Fitting a nanobody to the loops of an acyltransferase

A protein surface made largely of loops poses an awkward chemical problem. Exposed backbone groups and charged side chains lie among small nonpolar patches, and a binder must cover those patches while replacing the hydrogen bonds that the polar groups would otherwise make with water. The site considered here, on an acyltransferase from Methanohalophilus, was of this kind. The binder was a nanobody of 115 residues, numbered sequentially along its chain rather than by an antibody convention.

Target sequence: MRGVNIGNNVYVGYDVVFDRIHPELITVGDYSEIGDKCIISAHSRGTLTTRHAYPRKMEPIEIGSGVSITPGCIIIQGVTIGNDSIIGVGSVVSRDIPPNSLAMGYPARVIKKIGKEEQDKES

Starting nanobody: QVQLVESGGGLVQAGGSLRLSCAASGFTYRPGFMYWYRQAPGKEREWVAAINLRGDVTEYADSVKGRFTISRDNAKNTVYLQMNSLKPEDTAVYYCYVTQARKYWGQGTQVTVSA

In silico complex, binder last:
Amino acid sequence: MRGVNIGNNVYVGYDVVFDRIHPELITVGDYSEIGDKCIISAHSRGTLTTRHAYPRKMEPIEIGSGVSITPGCIIIQGVTIGNDSIIGVGSVVSRDIPPNSLAMGYPARVIKKIGKEEQDKES
Amino acid sequence: QVQLVESGGGLVQAGGSLRLSCAASGFTYRPGFMYWYRQAPGKEREWVAAINLRGDVTEYADSVKGRFTISRDNAKNTVYLQMNSLKPEDTAVYYCYVTQARKYWGQGTQVTVSA
């Protein structure tokens, strides 16, 4: 986790891989949990012979507060995950996830909105 | 250091419109999601809207959906909240909010909607 911007009360599971080249581009907000074996990579690039066509990408990854990233997820460069969202097991997150959302899949898609206030709507 | 400065609040009659702005500065890199929250007198602070860095993902609380529009201008590091069809229950202090590893709150701007 060296160089990763980690908030308070963050849980990071076993064998989580944070970007070794640009860990400073990764932010994890307070109370978030990152499950085992997740890969969080803030960069990509082409080979020496393909860089002219696929230049280096280095884009911040922002994992918000209260986010649950379950085991086996991959988060790529430039992804922002909004507060209080849940990413389902084994998901590949290549697009931003709005807050208060359950998302999963390859690529991850929002399945439903979640939130504490829904329990008080009908009384 | 990190600053969030809201503006554009004021007094408006019910049914009217108002546009809030929040200028962000002091971040090492642009915040991904930027948020609006509000707090009415005697109530807990509640989430209103969110927008991602690209501006192509937006979300709204049910109470404002269809009436409020969030947008951002990344050249100015500024997020906006266009509030239409305002109601007295929208009266609150409106706060800009960002999280990157820590929580950052603006000082707030008062919106008052009279009947």
């Amino acid at each position: 986790m060296r160089g990763v911007n980690i908030g308070n009360n963050v849980y990071v599971g076993y064998d989580v891989v944070f970007d070794r080249i640009h860990p400073e581009l990764i932010t994890v907000g307070d109370y978030s949990e990152i499950g085992d074996k997740c890969i969080i990579s803030a960069h990509s690039r082409g080979t020496l012979t393909t860089r002219h066509a696929y230049p280096r990408k280095m884009e911040p990854i922002e994992i918000g507060s209260g986010v649950s990233i379950t085991p086996g997820c991959i988060i790529i460069q430039g992804v922002t995950i909004g507060n209080d969202s849940i990413i389902g097991v084994g998901s590949v997150v290549s697009r931003d996830i709005p807050p208060n959302s359950l998302a999963m899949g390859y690529p991850a898609r929002v399945i439903k909105k979640i939130g504490k206030e829904e329990q008080d709507k009908e009384s | 250091q990190v600053q969030l400065v809201e503006s554009g609040g004021g007094l408006v009659q019910a049914g009217g419109s108002l546009r809030l702005s929040c200028a962000a500065s002091g971040f090492t890199y642009r915040p991904g999601f930027m948020y609006w929250y509000r707090q009415a007198p005697g109530k807990e602070r509640e989430w209103v809207a969110a927008i991602n860095l690209r501006g192509d993902v937006t979300e709204y609380a049910d109470s404002v959906k269809g009436r409020f529009t969030i947008s951002r201008d990344n050249a100015k590091n500024t997020v906006y909240l266009q509030m239409n069809s305002l109601k007295p229950e929208d009266t609150a202090v409106y706060y800009c909010y960002v999280t990157q590893a820590r929580k950052y709150w603006g000082q707030g701007t008062q919106v008052t909607v009279s009947a």

Every structure and outcome described here came from a prediction model, with no laboratory measurement behind it.

At the start, the nanobody's CDR1 and CDR2 lay against the target's loops around Thr80 and Pro99, while CDR3 reached Asn5, Glu62 and Ser65. Each mutant was made from the best design so far, called the working design, and compared with it.

The edit F33W, in CDR1, improved predicted binding. Phe33 had packed against the target's Thr80, Ile81, Gly82, Ile97, Pro98 and Pro99. Trp33 covered the same residues and added hydrogen bonds to Thr80, the backbones of Thr80 and Ile97, and Glu62, the last through its own backbone. An indole offers a broad ring and an NH donor, which probably suited a nonpolar patch lined with backbone groups. Although a few contacts elsewhere lapsed, this mutant became the working design.

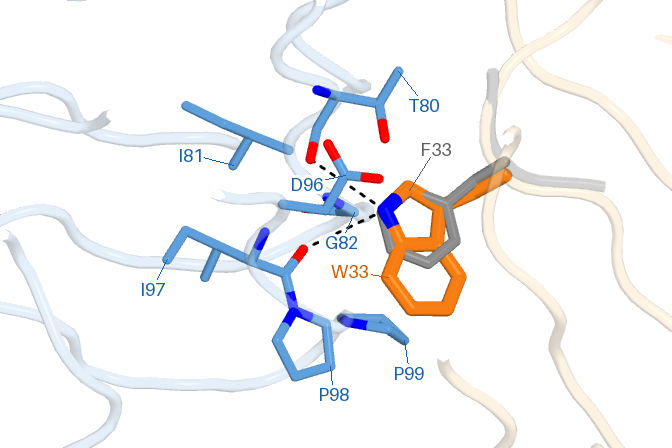
F33W beside target Thr80 to Gly82 and Asp96 to Pro99, with the old side chain in gray, the new one in orange and target residues in blue. Dashes in these pictures mark polar contacts in a single prediction; a bond that most other predictions lack is treated as absent in the text.

Combining A50M in CDR2 with R102Q in CDR3 gave a mutant far less likely to bind, by the model, and it was discarded. Ala50 had rested on the target's Pro99, whereas Arg102 only grazed Asn8 and Asp30. The mutant could not be placed reliably on the target. Methionine may have crowded the proline, but the two edits were not separated.

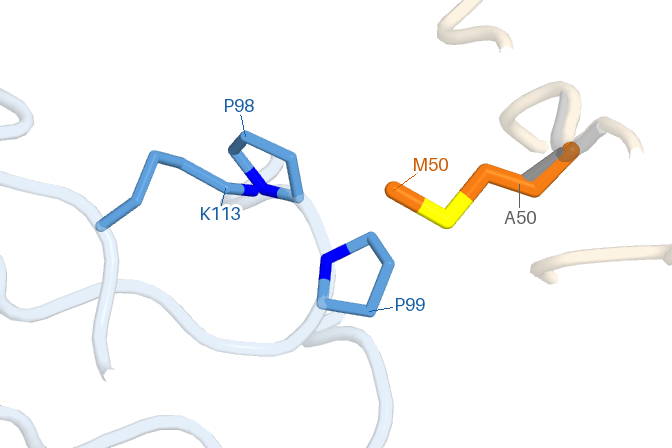
A50M near target Pro98, Pro99 and Lys113, with the mutant laid onto the working design's pose.

With A101Q, in CDR3, predicted affinity was much lower, so alanine stayed. Ala101 had touched the target's Asn5 and formed a backbone-to-backbone hydrogen bond with Asp30. Glutamine could in principle have kept that bond, yet no dependable complex emerged. The contacts did not explain the loss.

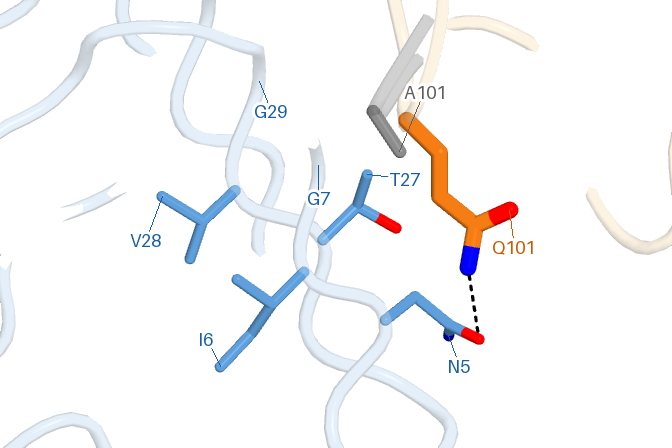
A101Q near target Asn5 to Gly7 and Thr27 to Gly29.

The CDR3 edits Q100R and K103Y together caused the modelled interface to deteriorate sharply, and neither was kept. Gln100 had packed on the target's Thr27 and hydrogen-bonded to Glu62, while Lys103 merely brushed Asp30 and Ser65. The mutant's position on the target was uncertain, and this pair alone could not show which edit was responsible.

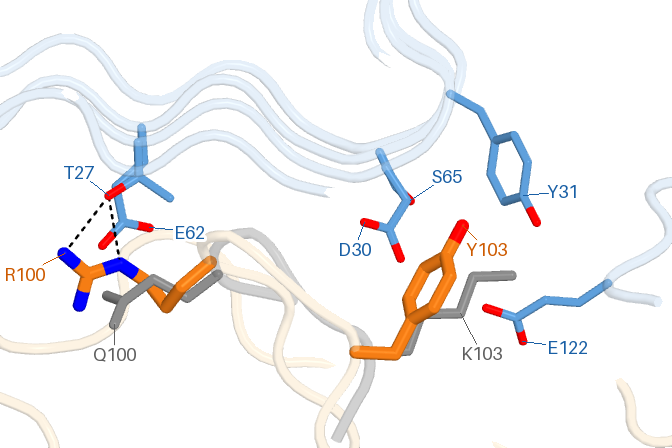
Q100R and K103Y with target Thr27, Asp30, Glu62 and Ser65.

Q100R by itself also greatly reduced predicted binding and was dropped. It was thus enough to leave the complex without a trustworthy pose, and the effect of K103Y remained unknown. Arginine might seem a natural partner for the target's Glu62, but opposite charges help only when the geometry allows. The shorter, neutral glutamine presumably fitted better beside Thr27.

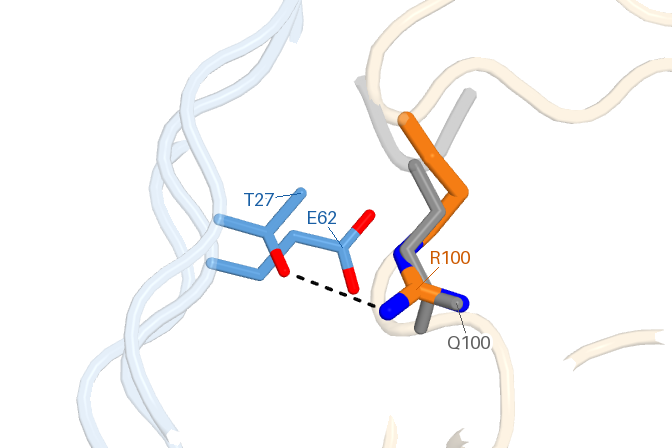
Q100R beside target Thr27 and Glu62.

N52Y, in CDR2, made the nanobody much less likely to bind, by the model. Asn52 had lain against the target's Asp96 and hydrogen-bonded to it, and with tyrosine the model found no convincing arrangement. A phenol can also donate a hydrogen bond, but from the far end of a bulky ring, probably out of position for this aspartate. Asparagine was retained.

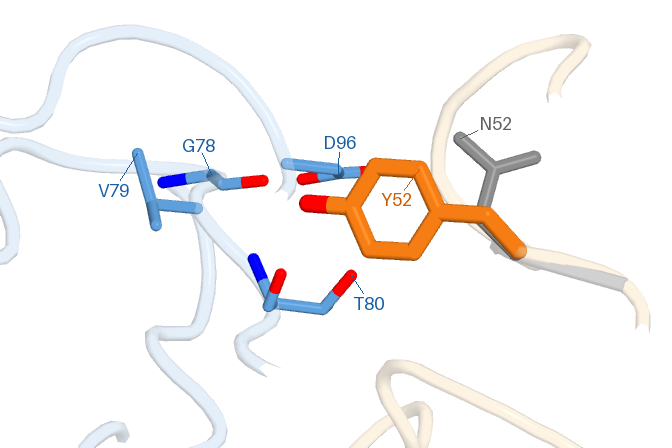
N52Y near target Gly78 to Thr80 and Asp96, with the mutant laid onto the working design's pose.

Predicted affinity was higher when Y29V in CDR1 was paired with R102H in CDR3. Val29 gave up the tyrosine's hydrogen bond to the target's Thr27 but still packed on Pro60. Where Arg102 had hardly reached the target, His102 packed on Gly7 and hydrogen-bonded to Asp30. A compact ring can lie close to a glycine while presenting a donor, which may have helped, although the gain could not be assigned to either edit. Both entered the working design.

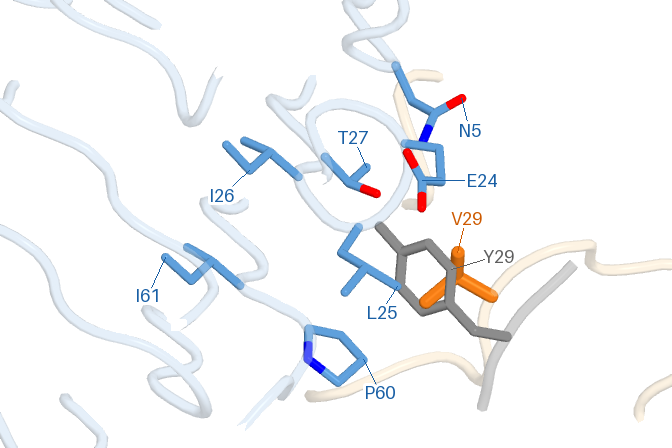
Y29V near target Glu24 to Thr27, Pro60 and Ile61.

The modelled interface improved with Y97Q, at the base of CDR3. Tyr97 had made only glancing contact with the target's Ser65 and Asn83, whereas Gln97 hydrogen-bonded to Asn83. Elsewhere, the nanobody's Ala50 settled against Pro99, Thr99 packed on Gly64, and the backbone of Lys103 bonded to Asp30. Exchanging a large ring for a flexible amide may have let the surfaces sit closer. The edit was carried forward.

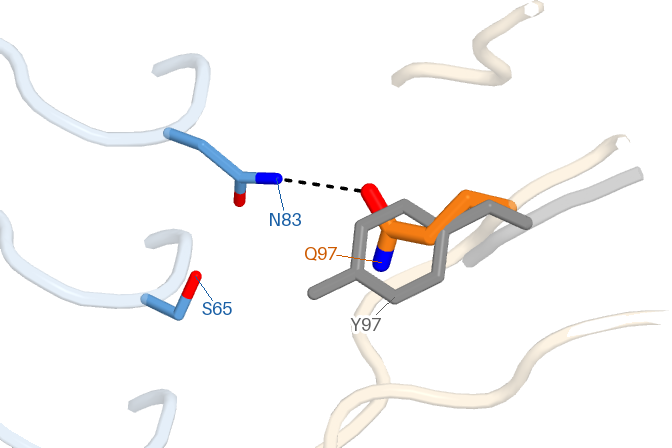
Y97Q beside target Ser65 and Asn83.

G32L, in CDR1, reduced predicted binding severely and was rejected. The backbone of Gly32 had hydrogen-bonded to the target's Glu62. Leu32 instead packed on Glu62 and Thr80, while neighbouring Trp33 lost its bonds to Glu62 and the Thr80 backbone, and Val29 left Pro60. New contacts from the nanobody's Tyr35, Trp47 and Glu59 did not compensate. The added side chain appeared to push CDR1 away from its polar partners.

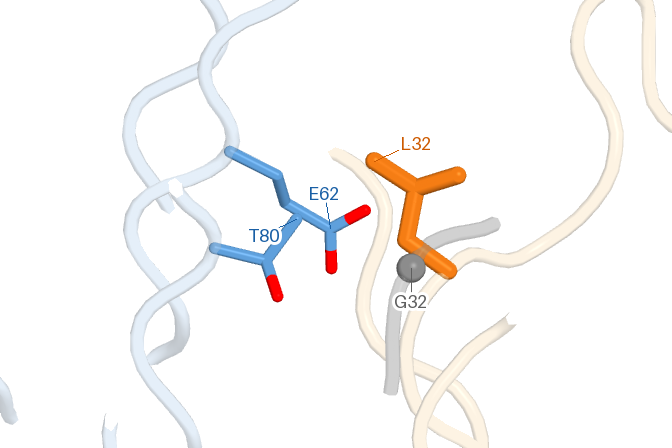
G32L beside target Glu62 and Thr80.

After R54K, in CDR2, predicted binding was essentially unchanged. Arg54 had formed a salt bridge with the target's Asp96 in the starting complex, but by now it made no consistent contact, and neither did Lys54. With the charge conserved and no interaction at stake, little difference was to be expected. The working design kept arginine.

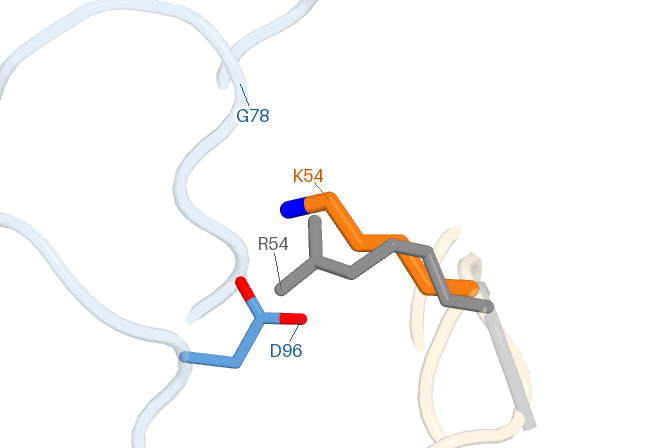
R54K near target Gly78 and Asp96.

When R54K was joined by T99R in CDR3, predicted affinity fell steeply, and the mutant was set aside. Thr99 had packed on the target's Gly64 and Ser65 and hydrogen-bonded to Asn83, but the mutant had no well-defined pose. Since R54K alone had been neutral, T99R was the likely cause. Arginine was probably too long for a place so close to the target's backbone.

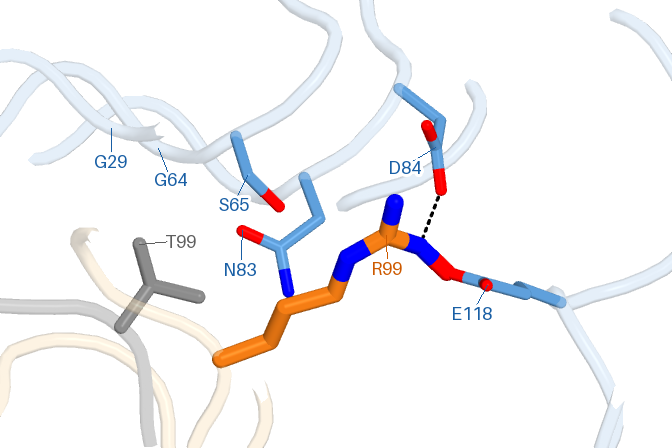
T99R near target Gly29, Gly64, Ser65, Asn83 and Asp84.

W33I, in CDR1, led to a large deterioration of the modelled interface. Ile33 kept the backbone bond to the target's Glu62 and touched Thr80, but lost the other hydrogen bonds and the packing from Ile81 and Gly82 across to Pro99. Gains at the nanobody's Tyr35, Trp47 and Tyr60 were insufficient. The order of tryptophan, then phenylalanine, then isoleucine suggested that this patch rewarded a broad ring more than hydrophobicity alone. Trp33 remained.

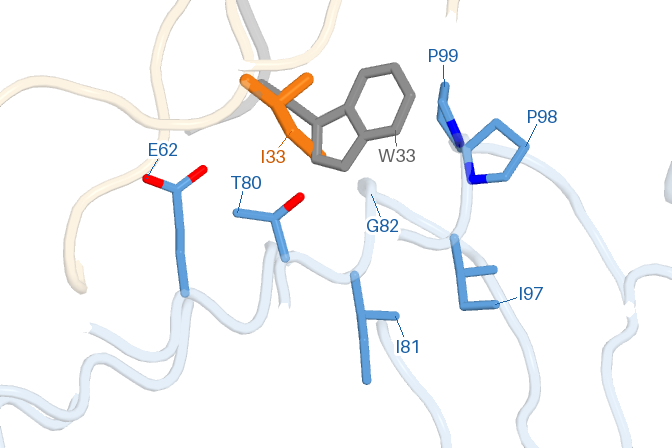
W33I with target Glu62, Thr80 to Gly82 and Ile97 to Pro99.

A mutant carrying N52H and E59T, both in CDR2, was far less likely to bind, by the model, and was not pursued. Asn52 had bonded to the target's Asp96, and Glu59 had packed on Pro98 while forming a salt bridge with Lys113. No reliable pose was obtained. Threonine lacks the charge for that bridge and histidine is bulkier than asparagine, so either edit could have done the damage.

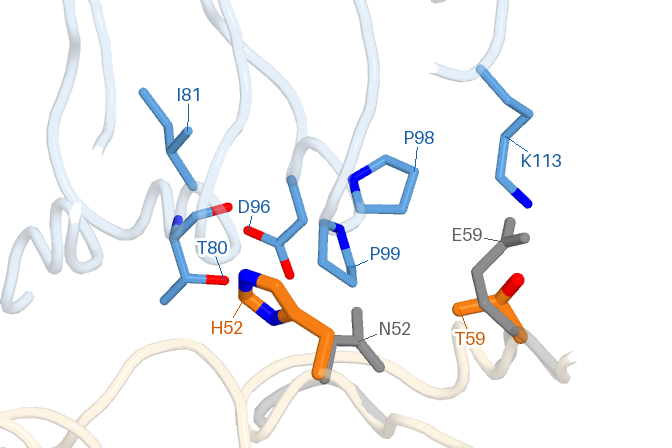
N52H and E59T near target Asp96, Pro98, Pro99 and Lys113, with the mutant laid onto the working design's pose.

A101R, in CDR3, left predicted affinity about the same and was not adopted. Arg101 kept the backbone bond to the target's Asp30 and extended the packing from Asn5 to Ile6 and Gly7. Meanwhile the nanobody's Gln100 lost Glu62, His102 lost Gly7, and Lys103 lost its bond to Asp30, so gains and losses may have cancelled. That arginine was tolerated also argued against simple bulk as the reason for glutamine's earlier failure here.

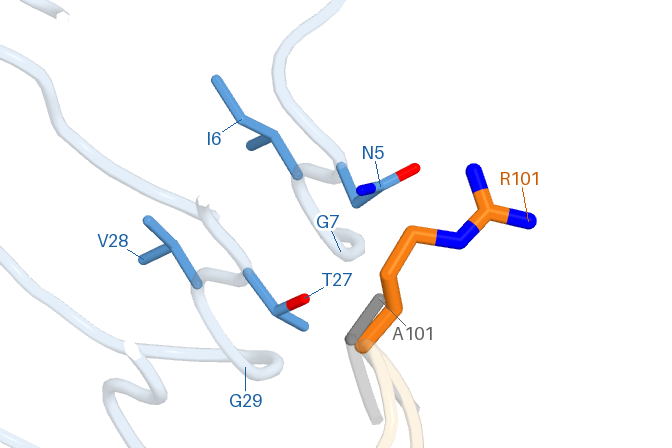
A101R near target Asn5 to Gly7 and Thr27 to Gly29.

Y35F in CDR1, together with A50G in CDR2, strongly reduced predicted binding, and both were discarded. Tyr35 had hydrogen-bonded to the backbone of the target's Asn83 and packed on Asn83 and Pro99, with Ala50 also touching that proline. Removing just a hydroxyl and a methyl group left the model unsure of the complex. Either loss, or both, could have mattered.

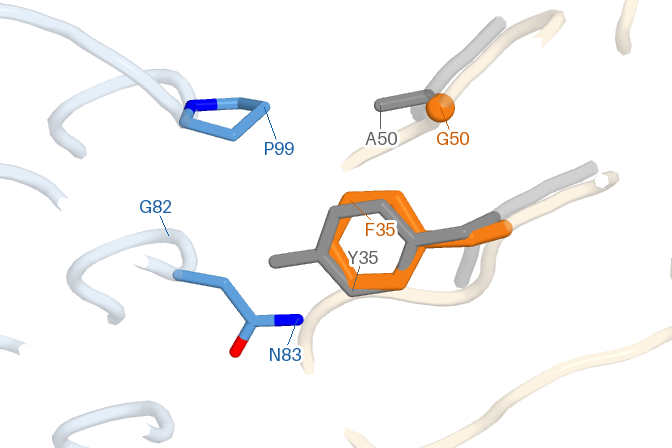
Y35F and A50G beside target Gly82, Asn83 and Pro99.

For the CDR1 edit Y35H, predicted affinity was lower. His35 still packed on the target's Asn83 and Pro99, and the framework's Trp47 gained contact with Pro99, but the bond to the Asn83 backbone disappeared. The shorter imidazole probably could not reach as far as the tyrosine hydroxyl, so packing alone seemed insufficient. Tyr35 stayed.

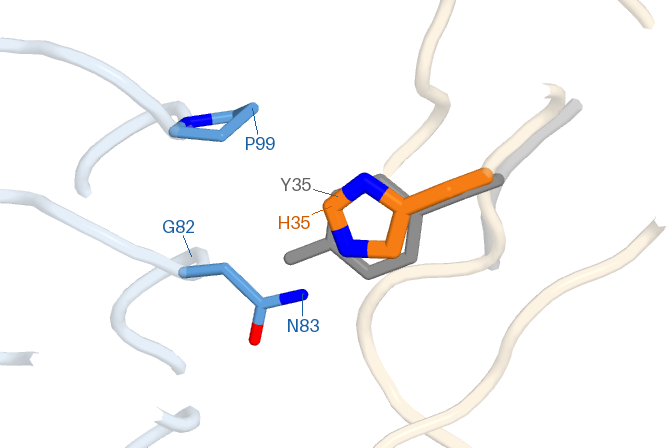
Y35H beside target Gly82, Asn83 and Pro99.

H102Y, in CDR3, made no appreciable difference to the modelled interface. Tyr102 lost histidine's hydrogen bond to the target's Asp30 but packed on Asn8 as well as Gly7, and the nanobody's Ala101 gained contact with Ile6. Wider packing apparently offset the missing bond. The working design retained histidine.

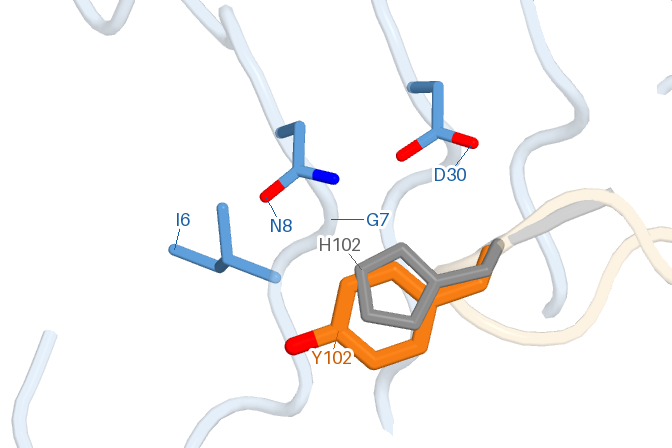
H102Y near target Ile6, Gly7, Asn8 and Asp30.

With Y35Q in CDR1 and N52E in CDR2, predicted binding was greatly reduced, and the working design stood. The original residues had bonded to the target's Asn83 backbone and Asp96, respectively, and the mutant could not be positioned with confidence. Glutamine removed the ring that lay on Pro99, while glutamate would bring a negative charge toward Asp96. Both were plausible causes, and neither was isolated.

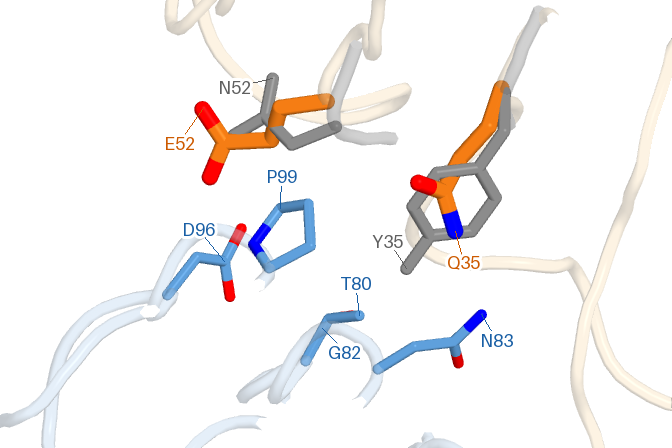
Y35Q and N52E near target Gly82, Asn83, Asp96 and Pro99.

The best design overall therefore carried Y29V, F33W, Y97Q and R102H. Its interface was modelled with confidence, and its predicted binding was far better than that of the starting nanobody.

Final nanobody: QVQLVESGGGLVQAGGSLRLSCAASGFTVRPGWMYWYRQAPGKEREWVAAINLRGDVTEYADSVKGRFTISRDNAKNTVYLQMNSLKPEDTAVYYCQVTQAHKYWGQGTQVTVSA

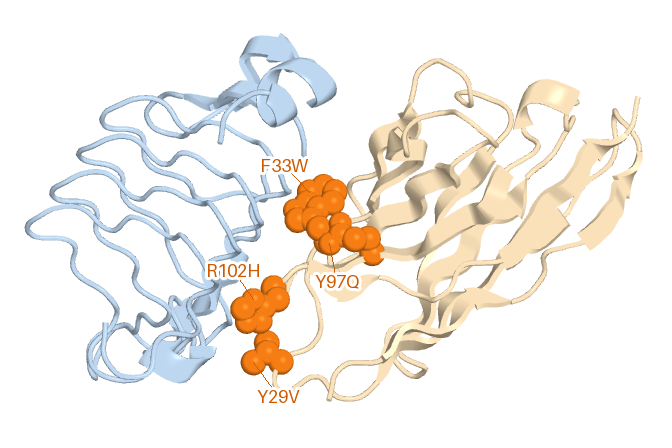
The final complex, with the target in pale blue, the nanobody in pale orange and the side chains that differ from the start as orange spheres.

The predictions favored an interface centred on CDR1: tryptophan at nanobody position 33 to span the target's Thr80 to Gly82 and Ile97 to Pro99, glycine at 32 to let the backbone approach Glu62, and tyrosine at 35 to reach the Asn83 backbone. Around this centre they favored neutral polar side chains of modest size, with Asn52 meeting the target's Asp96, Gln97 and Thr99 meeting Asn83, and Gln100 meeting Glu62. Ala50 against Pro99 and Glu59 opposite Lys113 were worth preserving, though neither was tested alone.

There was more freedom toward the edges, where the model accepted valine at 29, arginine or lysine at 54, alanine or arginine at 101, and histidine or tyrosine at 102. It disfavored leucine at 32, smaller side chains at 33 and 35, tyrosine at 52, glutamine at 101, and arginine at 100 and probably at 99. On this target, the predictions favored close-fitting hydrogen bonds around an aromatic core over added bulk or charge.